Researcher: The target is UPF0235 protein FFONT_0032, from Fervidicoccus, and the binder is a nanobody, each numbered sequentially along its chain.
Target sequence: MPGKNGVAKSSIQIGNGFVDLIIYVKPKSKDTGIISERGELIFHSTQPPERGKVNASLIKFLSKLTGISSNKIEINRGEKDRVKTVRIYCDDPEKIVGLFAEYLSRE
Starting nanobody: QVQLAETGGGLVQPGGARTLSCAASESISSFFILGWYRQAPGKPRELVAEISQKGRTNYGDSLKGRFTISRDNAANTVNLQMNNLAPEDTALYYCNAWGVKGLQKLDYWGQGTQVTVSS

Predicted complex (target, then binder):
């Protein structure tokens, strides 16, 4: 069964001063954006798979979506290359999660 | 604590329609995502429909067009209209309210209401 469009709630975590995201990355896509699929967050990037280019694209996208400066967005590698743990340092995690919930609820 | 109470379940004939309603003990506008899930015996729980604060909706595969989620802020309910029901729609249907308040992730579930479509 192809993936569901529902918000991947378990991939979004909050703490004091930050929001953490667990995101799978998919390079060489037609568009740049994040979708929820089968309970997972997937970042599509037009950038090639070369290390650093997809990560830079992800940071730039998240900065634009949240209004958070790029230097407050960190990508920590997961145990598998295709999975990233992203930390967004922010004053108001509730607001940031709300922005994500609305964005992910787009068709 | 937020309580969610589902109503509207029961036995229905194939091809029939039914509206499920979920009443919340606190304002539904406080949550980022409201939704309906279902679980049939021996199967994992699956998304049926969800709706955001701004009214954007998502549906489980092959359910869009037959099922419609809506919310009524005045009645403080989230509703699921189900049309053209079939035996494979037989399941326990759960209401869910998800969001964040302060530093707390909120994830409330109702006890479920059974929908049974006769075979």
């Amino acid at each position: 069964m192809p993936g569901k469009n529902g918000v991947a709630k378990s991939s979004i975590q909050i703490g004091n001063g930050f929001v953490d995201l667990i995101i799978y990355v998919k390079p060489k896509s037609k568009d740049t954006g994040i979708i929820s699929e089968r309970g997972e967050l997937i970042f599509h990037s037009t950038q090639p798979p070369e290390r650093g280019k997809v990560n830079a694209s992800l940071i730039k996208f998240l900065s634009k979506l949240t209004g958070i400066s790029s230097n407050k967005i960190e990508i920590n590698r997961g145990e598998k290359d295709r999975v990233k743990t992203v930390r967004i340092y922010c004053d108001d995690p509730e607001k940031i999660v709300g922005l994500f919930a609305e964005y992910l609820s787009r068709e | 604590q937020v309580q969610l109470a589902e109503t509207g379940g029961g036995l229905v004939q194939p091809g029939g329609a039914r509206t499920l309603s979920c009443a919340a003990s606190e304002s539904i506008s406080s949550f980022f995502i409201l939704g309906w899930y279902r679980q049939a015996p021996g199967k994992p729980r699956e998304l049926v429909a969800e709706i955001s604060q701004k009214g954007r909706t998502n549906y489980g595969d092959s359910l869009k067009g037959r099922f419609t989620i809506s919310r009524d802020n005045a009645a403080n309910t989230v509703n699921l209209q189900m049309n053209n029901l079939a035996p494979e729609d037989t399941a326990l249907y759960y209401c869910n309210a998800w969001g964040v308040k302060g530093l707390q992730k909120l994830d409330y579930w109702g006890q479920g209401t059974q929908v049974t479509v006769s075979s």

Modeller: Every structure and outcome I give comes from a structural model: a likely prediction, not a measurement.

Researcher: I begin with S52R/R56T, both in CDR2. In the starting design, Ser52 hydrogen-bonds to the target's Glu102, while Arg56 forms a salt bridge with Glu102 and packs against Ser105 and Arg106. Assuming this mutant were built, would it beat the starting design at binding the target?

Modeller: Probably not; it is predicted to fall far short, so the starting design remains the running best. The model finds no reliable placement for either new side chain, so there are no contacts to read. Arginine is much bulkier than serine, which may be a problem at 52, but the two substitutions come together and neither can be singled out.

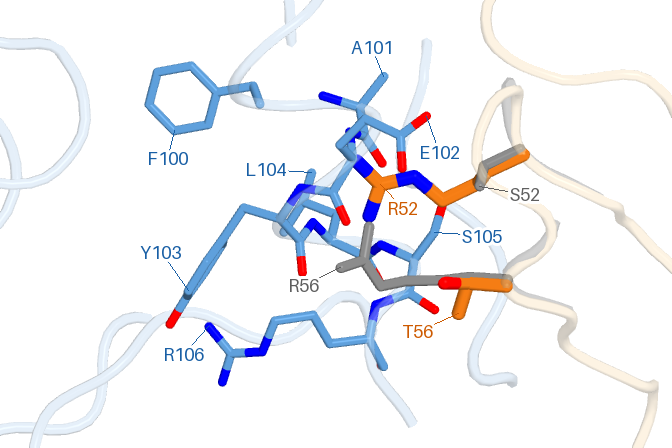
Close-up of S52R/R56T laid onto the earlier design's pose, near target residues Glu102, Ser105 and Arg106, with old side chains in gray, new ones in orange and the target in blue. The close-ups each come from a single predicted structure, whose polar contacts are dashed; the text follows the consensus of the predictions, so the two can differ.

Researcher: Next is K105M, in CDR3. Lys105 reaches the target with its side chain, hydrogen-bonding to the backbone of Lys9 and Ile12. Is this mutant likely to gain or lose affinity?

Modeller: It is likely to gain affinity, by prediction, and K105M carries forward in the new running best. Met105 gives up those hydrogen bonds and packs against the target's Ile14 instead. A plausible reason is that an uncharged, greasy side chain suits a neighbour like isoleucine better than a charged one does.

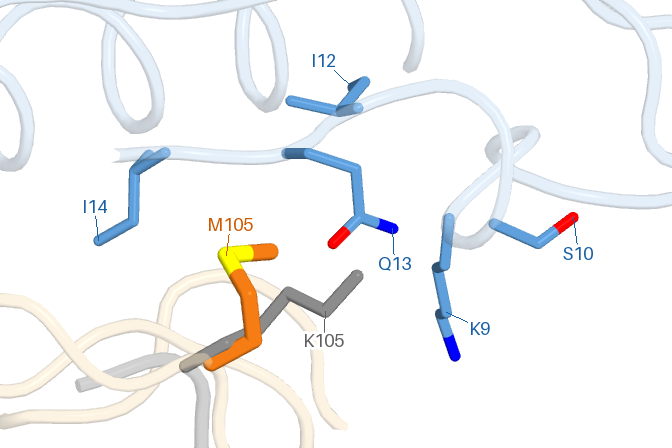
Close-up of K105M, with target residues Lys9, Ile12 and Ile14 among those drawn.

Researcher: Now F32Y, in CDR1. Phe32 lies against the target's Glu94, Val97, Gly98 and Ala101. Would you keep this mutant or drop it?

Modeller: Drop it; binding is predicted to suffer badly. Yet Tyr32 still packs on Val97, Gly98 and Ala101, its side chain hydrogen-bonds to the backbone of Glu94, and the binder's Leu47 now touches the target's Asn5. The contacts alone don't explain so large a loss. One possibility is the cost of putting a polar hydroxyl in a mostly apolar patch.

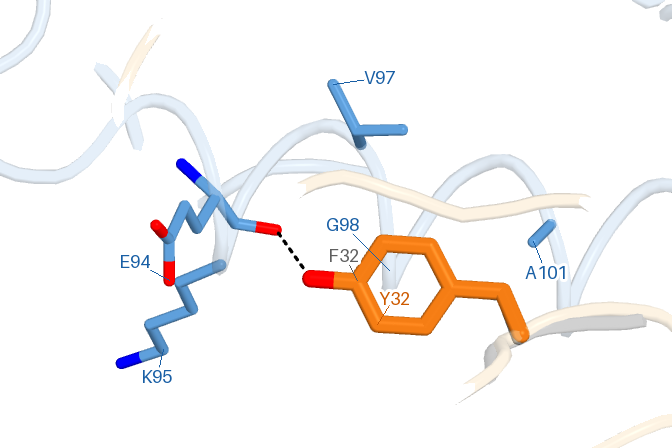
Close-up of F32Y, with target residues Glu94, Val97, Gly98 and Ala101 among those drawn.

Researcher: Back to CDR2 with R56N. In the running best, Arg56 has its salt bridge to the target's Glu102 and packs on Ser105. Would ordering this mutant give me a better binder than I have now?

Modeller: No, an equivalent one is expected, so the running best stands. Asn56 is shorter and uncharged; it loses the salt bridge but packs against Ser105 and Arg106. That suggests the salt bridge adds little net benefit here.

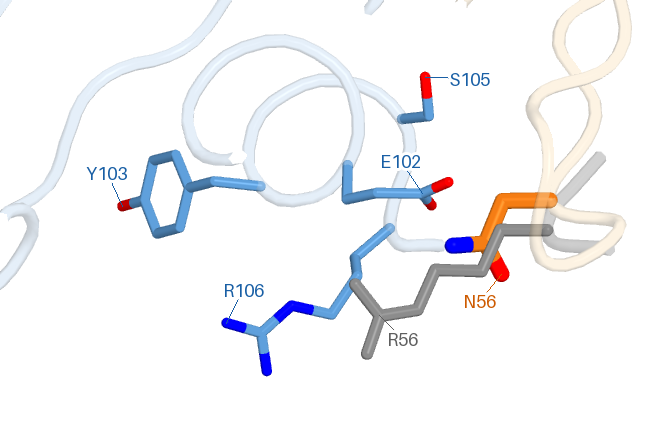
Close-up of R56N, with target residues Glu102, Ser105 and Arg106 among those drawn.

Researcher: What about K54Q/R56H, again in CDR2? Lys54 makes a backbone hydrogen bond to the target's Glu102 and packs on it, next to the Arg56 contacts just described. Does this mutant weaken the interaction?

Modeller: No, the interaction is predicted to be essentially unaffected, and the running best stays. Gln54 keeps both Glu102 contacts and adds a hydrogen bond to the target's Arg106. His56 loses the salt bridge but packs on Ser105 and Arg106, and Leu47 again touches Asn5. As the backbone bond at 54 survives the change, it probably depends little on which side chain sits there.

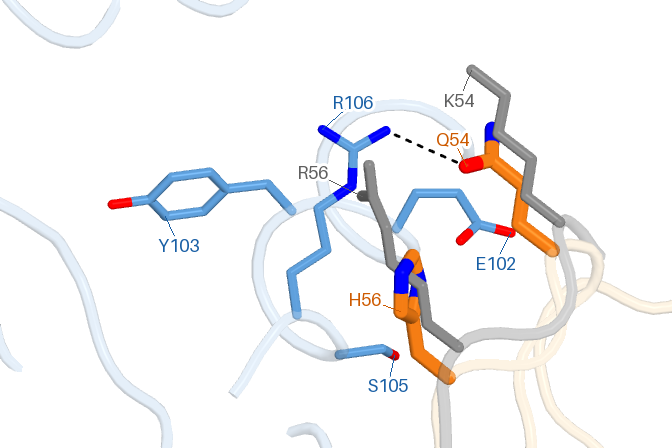
Close-up of K54Q/R56H, with target residues Glu102, Ser105 and Arg106 among those drawn.

Researcher: Then F32Y/I33V, neighbours in CDR1. Phe32 has the contacts you gave earlier, and Ile33 packs against the target's Val7, Lys9 and Ala101. How does this mutant compare with the running best?

Modeller: It is predicted to bind far worse, so neither substitution is kept. The model settles on no dependable pose for either residue. F32Y alone already brings a large predicted loss, so it could account for this one; what the smaller Val33 contributes stays unknown.

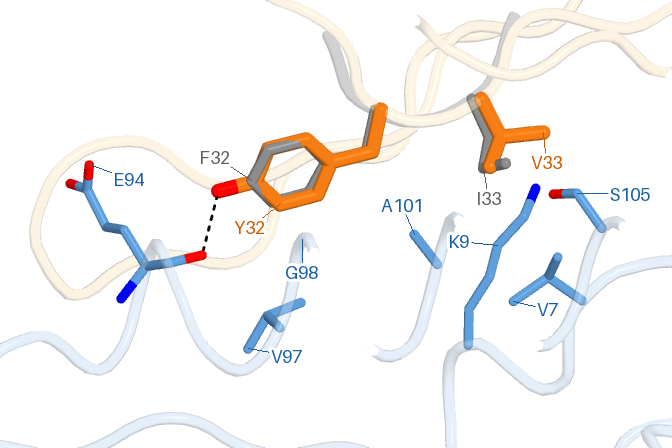
Close-up of F32Y/I33V, with target residues Val7, Lys9, Val97 and Ala101 among those drawn.

Researcher: Try I33K/W98E, joining CDR1 and CDR3. Ile33 touches Val7, Lys9 and Ala101 of the target, and Trp98 packs on Lys9 and Val97. Assuming this mutant were built, would it beat the running best?

Modeller: Probably not; the prediction puts it far short, and the running best is unchanged. No trustworthy placement emerges for Lys33 or Glu98. Both substitutions put a charge where an apolar side chain was packing, which is a likely reason, though the pair can't be separated.

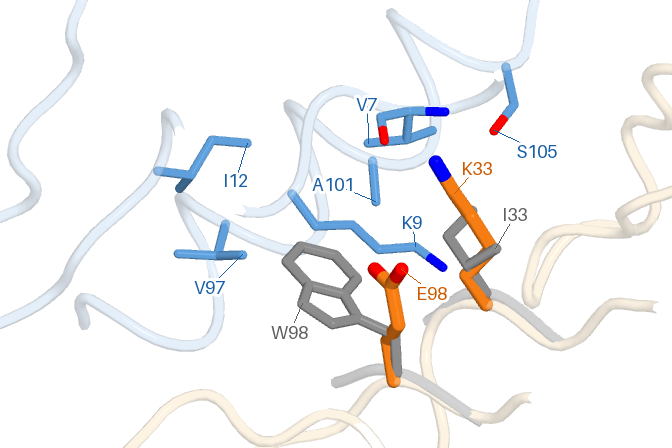
Close-up of I33K/W98E laid onto the earlier design's pose, with target residues Val7, Lys9, Val97 and Ala101 among those drawn.

Researcher: Now a triple, R56M/G102L/L103T. Arg56 holds its salt bridge to the target's Glu102 and its packing on Ser105. In CDR3, Gly102 makes only slight contact with the target's Ile14 and Glu94, and Leu103 packs on Asn16. Is this mutant likely to gain or lose affinity?

Modeller: It is likely to lose a great deal of affinity, by prediction, and none of the three carries forward. The model is unsure where all three new side chains go, so the contacts can't explain the result, and nothing here shows which substitution is responsible.

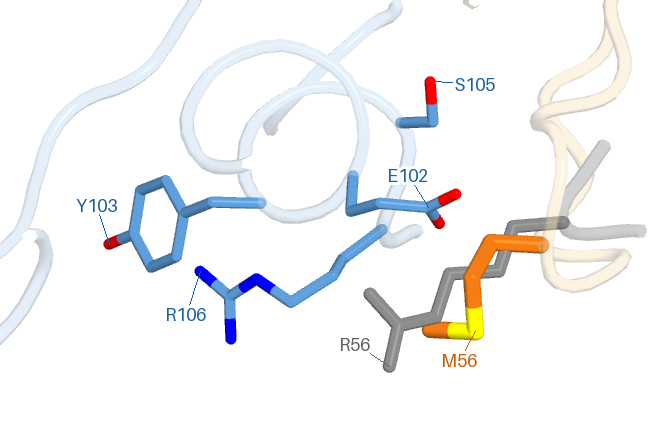
Close-up of R56M, with target residues Glu102, Ser105 and Arg106 among those drawn.

Researcher: G102A tests a smaller change at that glycine, with its faint contact to Ile14 and Glu94. Would you keep this mutant or drop it?

Modeller: Either way; binding isn't predicted to shift, and the running best keeps Gly102. Ala102 makes a backbone hydrogen bond to the target's Glu94. Leu103 does too, and also packs on Ile14, while Leu47 touches Asn5 and Phe32 loses its contact with Glu94. The gains and the loss may simply offset each other.

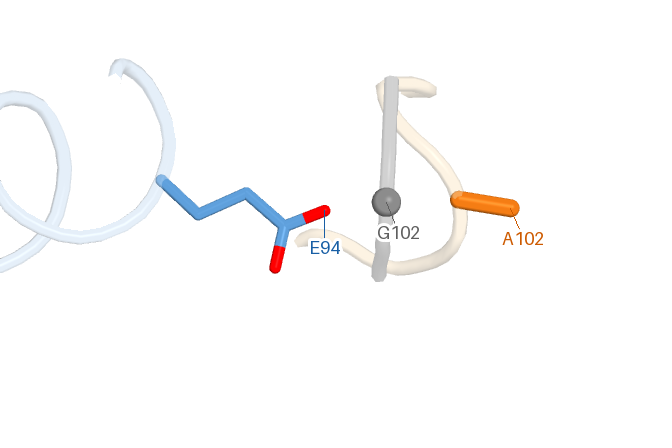
Close-up of G102A beside the target's Glu94.

Researcher: Return to 105 with M105Q. Met105 packs on the target's Ile14. Would ordering this mutant give me a better binder?

Modeller: No, a worse binder is expected, so Met105 stays. The side chain of Gln105 hydrogen-bonds to the backbone of the target's Ile12, and the binder's Asp107 gains a salt bridge with Lys9, but the packing on Ile14 goes and Ile33 loses its contact with Lys9. As with the original lysine, a polar side chain here seems a poorer match than methionine.

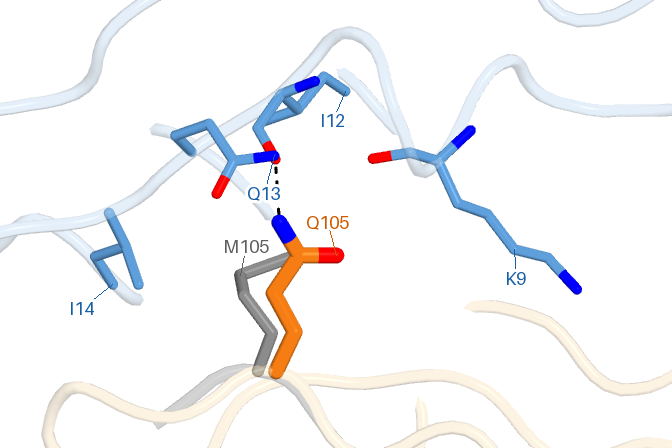
Close-up of M105Q, with target residues Lys9, Ile12 and Ile14 among those drawn.

Researcher: W98Y swaps one aromatic for another in CDR3, where Trp98 packs on the target's Lys9 and Val97. Does this mutant weaken the interaction?

Modeller: Yes, it is predicted to weaken it severely, and Trp98 is retained. The model can't place Tyr98 with confidence. Tyrosine is aromatic but smaller and more polar, so the likely lesson is that this site needs tryptophan's larger surface.

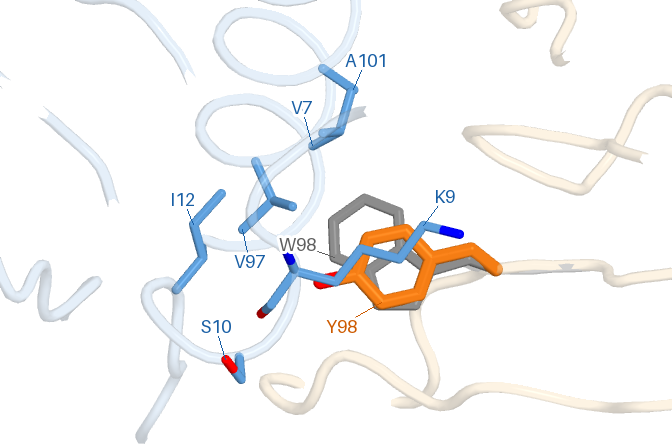
Close-up of W98Y laid onto the earlier design's pose, with target residues Lys9, Ile12 and Val97 among those drawn.

Researcher: Next, I33L/N96Q. Ile33 packs on Val7, Lys9 and Ala101 of the target, and Asn96, in CDR3, hydrogen-bonds to Lys9. How does this mutant compare with the running best?

Modeller: It is predicted to bind better, and both substitutions join K105M in the new running best. Leu33 keeps all three of the old contacts. Gln96 trades the hydrogen bond for packing on Lys9, as its longer side chain might allow, and Leu47 touches Asn5. The two arrive together, so the credit is shared for now.

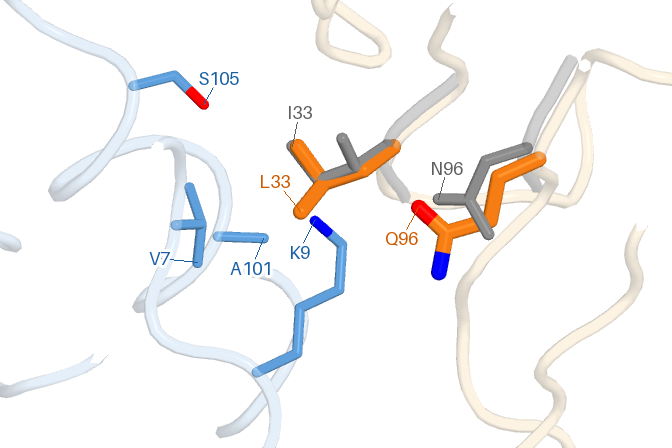
Close-up of I33L/N96Q, with target residues Val7, Lys9 and Ala101 among those drawn.

Researcher: From there, L33D/M105I. Leu33 sits against Val7, Lys9 and Ala101, and Met105 against Ile14, all on the target. Assuming this mutant were built, would it beat the running best?

Modeller: Probably not; it is predicted to fall far short, and both residues stay as they were. Neither replacement gets a reliable pose. Asp33 puts a charge in a largely apolar spot, which probably hurts, but the effect of Ile105 can't be told apart from it.

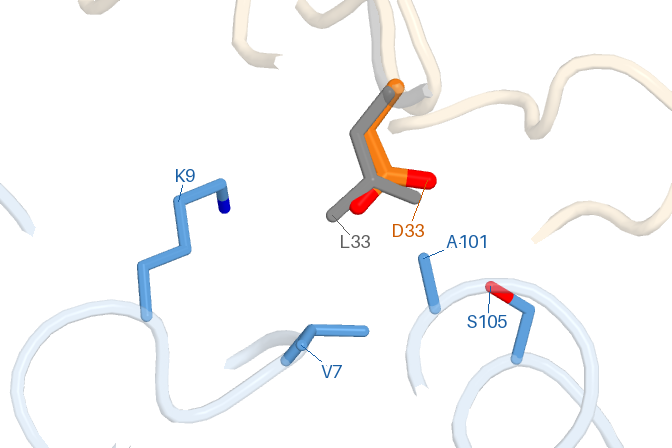
Close-up of L33D laid onto the earlier design's pose, with target residues Val7, Lys9 and Ala101 among those drawn.

Researcher: F32L/L33I keeps CDR1 greasy. Phe32 packs on the target's Glu94, Val97, Gly98 and Ala101, and Leu33 on Val7, Lys9 and Ala101. Is this mutant likely to gain or lose affinity?

Modeller: It is likely to lose affinity, by prediction, so the running best holds. Leu32 drops only the Glu94 contact, and Ile33 matches Leu33. Elsewhere the side chain of Arg56 hydrogen-bonds to the backbone of Glu102, and Asn58 packs on the target's Gly6. The contacts explain little: G102A also costs Phe32 its Glu94 contact, with no predicted penalty.

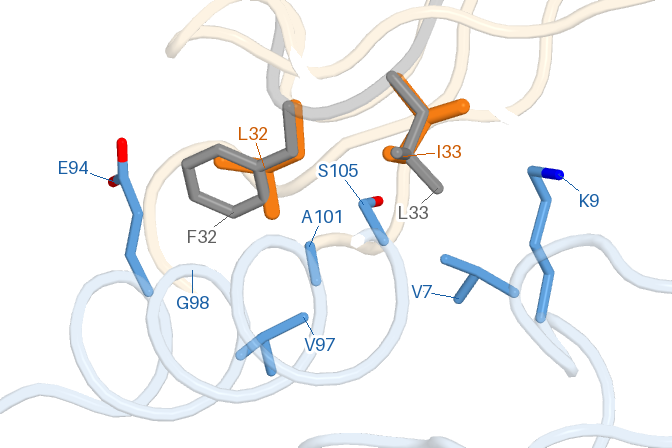
Close-up of F32L/L33I, with target residues Val7, Glu94, Val97 and Ala101 among those drawn.

Researcher: Then L33I alone, with Leu33 in the same contacts. Would you keep this mutant or drop it?

Modeller: Either way; no change in binding is predicted, and the running best keeps Leu33. Ile33 touches the same Val7, Lys9 and Ala101, as expected for two apolar side chains of equal size. That points to F32L as the source of the previous loss. It also hints that N96Q, more than I33L, brought the earlier gain, though N96Q is never tested alone.

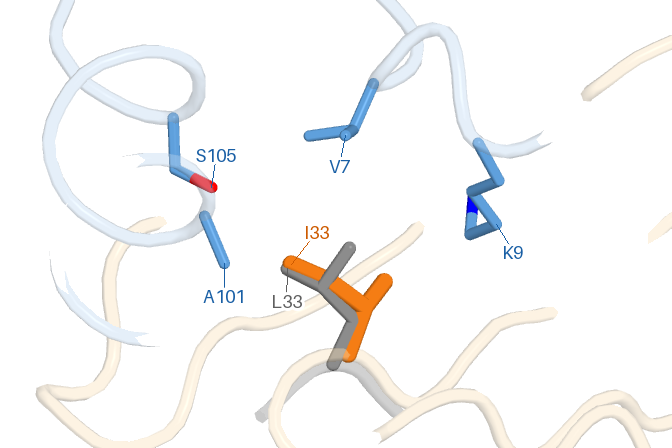
Close-up of L33I, with target residues Val7, Lys9 and Ala101 among those drawn.

Researcher: Another triple: F32A/K54Q/L103W. Phe32 covers Glu94, Val97, Gly98 and Ala101; Lys54 makes its backbone hydrogen bond to Glu102 and packs on it; Leu103 packs on Asn16. Would ordering this mutant give me a better binder?

Modeller: Yes, a better binder is predicted, and all three substitutions enter the running best. Ala32 barely grazes Ala101, and Gln54 keeps the Glu102 contacts. Trp103 packs across the target's Gly17, Phe18, Cys90, Asp91 and Pro93. Arg56 also reaches Glu107, the side chain of Asn58 hydrogen-bonds to the backbone of Arg106, and Val100 touches Pro93. The large aromatic at 103 is the likeliest contributor, but no mutant isolates it.

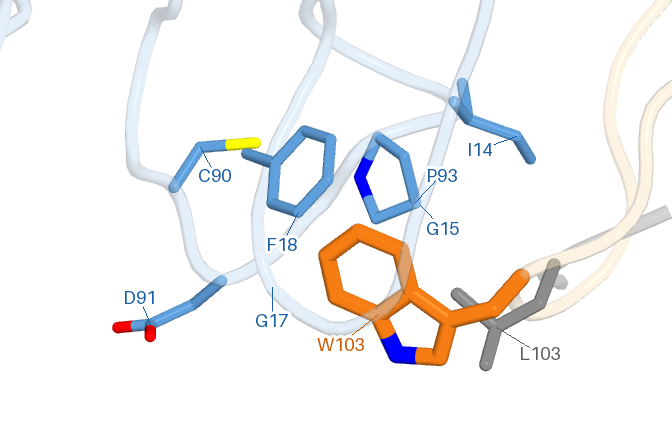
Close-up of L103W, with target residues Gly17, Phe18, Cys90, Asp91 and Pro93 among those drawn.

Researcher: R56K keeps the positive charge. In the running best, the side chain of Arg56 now hydrogen-bonds to the backbone of Glu102 and packs on Ser105 and Glu107. Does this mutant weaken the interaction?

Modeller: No, the interaction is predicted to be essentially unaffected, and Arg56 stays. Lys56 repeats every one of those contacts, while Val100 and Trp103 both pick up Ile14. Similar length and the same charge probably make the two interchangeable.

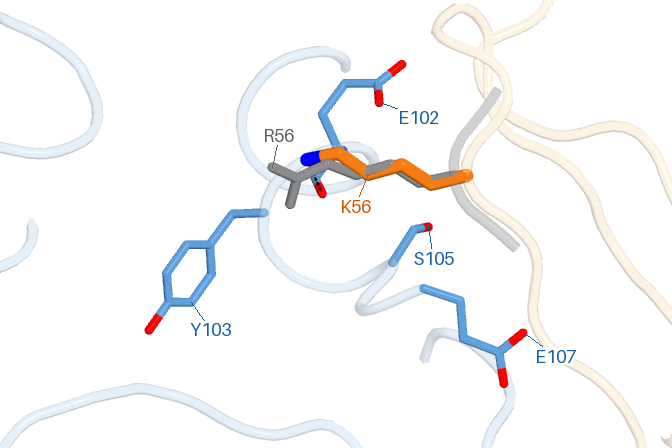
Close-up of R56K, with target residues Glu102, Ser105 and Glu107 among those drawn.

Researcher: A32E refills position 32, where Ala32 has only that slight contact with the target's Ala101. How does this mutant compare with the running best?

Modeller: It is predicted to bind far worse, so Ala32 stays. Glu32 gets no dependable pose. A negative charge facing a mostly apolar patch, with the target's own Glu94 close by, is a likely reason.

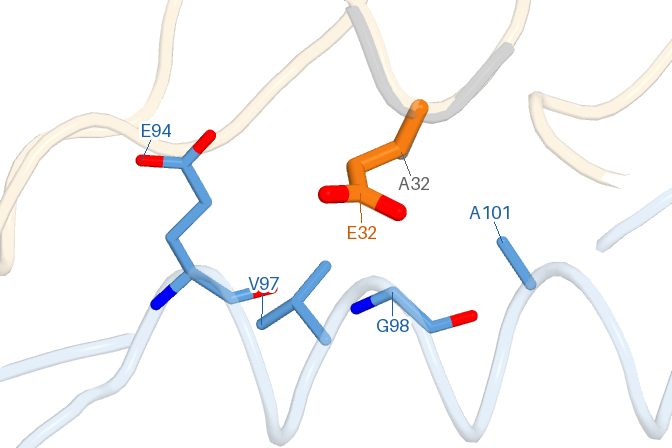
Close-up of A32E laid onto the earlier design's pose, with target residues Glu94, Val97, Gly98 and Ala101.

Researcher: And R56M/W103F? Arg56 has the contacts just described, and Trp103 packs on Gly17, Phe18, Cys90, Asp91 and Pro93. Assuming this mutant were built, would it beat the running best?

Modeller: Probably not; it is predicted to fall far short, and the running best stands. Phe103 touches only Asn16 and Pro93. Met56 packs on Ser105 and Arg106 but loses the hydrogen bond to Glu102. Asn58 loses its bond to Arg106, and Val100 swaps Pro93 for Ile14. The smaller ring covers less of the target, a plausible cause, but R56M may share the blame.

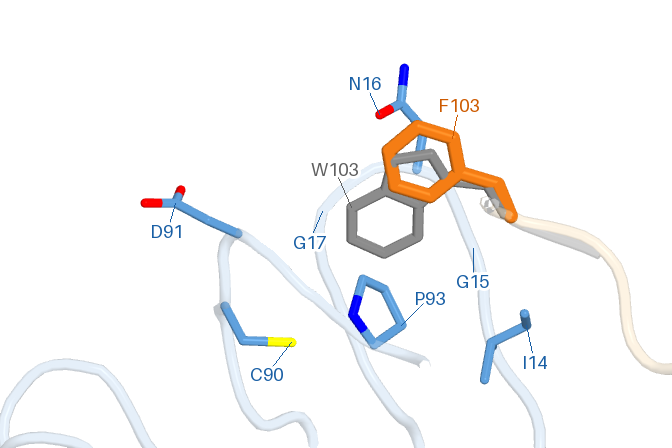
Close-up of W103F, with target residues Asn16, Gly17, Asp91 and Pro93 among those drawn.

Researcher: So which design comes out best overall?

Modeller: The F32A/K54Q/L103W mutant, which also carries K105M and I33L/N96Q. It is predicted to bind far better than the starting design.
Best design: QVQLAETGGGLVQPGGARTLSCAASESISSFALLGWYRQAPGKPRELVAEISQQGRTNYGDSLKGRFTISRDNAANTVNLQMNNLAPEDTALYYCQAWGVKGWQMLDYWGQGTQVTVSS

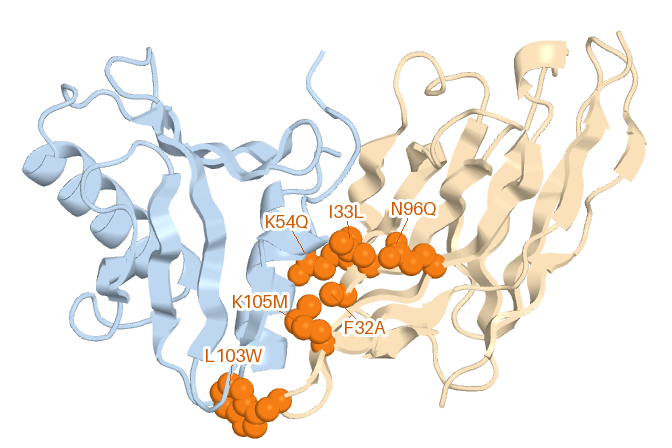
The whole complex, with the target in pale blue, the binder in pale orange and the side chains that differ from the start as orange spheres.

Researcher: What does this target want from a binder, then?

Modeller: The predictions favor a large aromatic core in CDR3. Trp98, over Lys9, Ile12 and Val97, should stay, since even tyrosine is predicted to cost a lot. Trp103, over Gly17 to Pro93, looks valuable too, though its evidence always comes with other substitutions. Position 105 favors greasy methionine over lysine or glutamine, each compared directly; isoleucine there is unresolved. Gln96, packing on Lys9, probably helps.

In CDR1, position 33 wants an apolar side chain, with leucine and isoleucine equivalent. Lysine and aspartate there appear only in poor predictions, always with a second substitution. At 32, avoid tyrosine and glutamate; alanine is acceptable alongside Trp103, while leucine looks worse than phenylalanine did before Trp103 arrived.

CDR2 is more forgiving along Glu102 to Glu107. Position 56 tolerates arginine, lysine or asparagine, and apparently histidine, while methionine and threonine appear only in losing combinations. Gln54 is acceptable, and Ser52 is best left alone, since arginine there was tried only in a losing pair. Glu50 forms a salt bridge with the target's Lys9 and is never varied, so keeping it is the cautious choice. Overall, the predictions favor spending effort on apolar and aromatic packing, and keeping charge out of positions 32 and 33.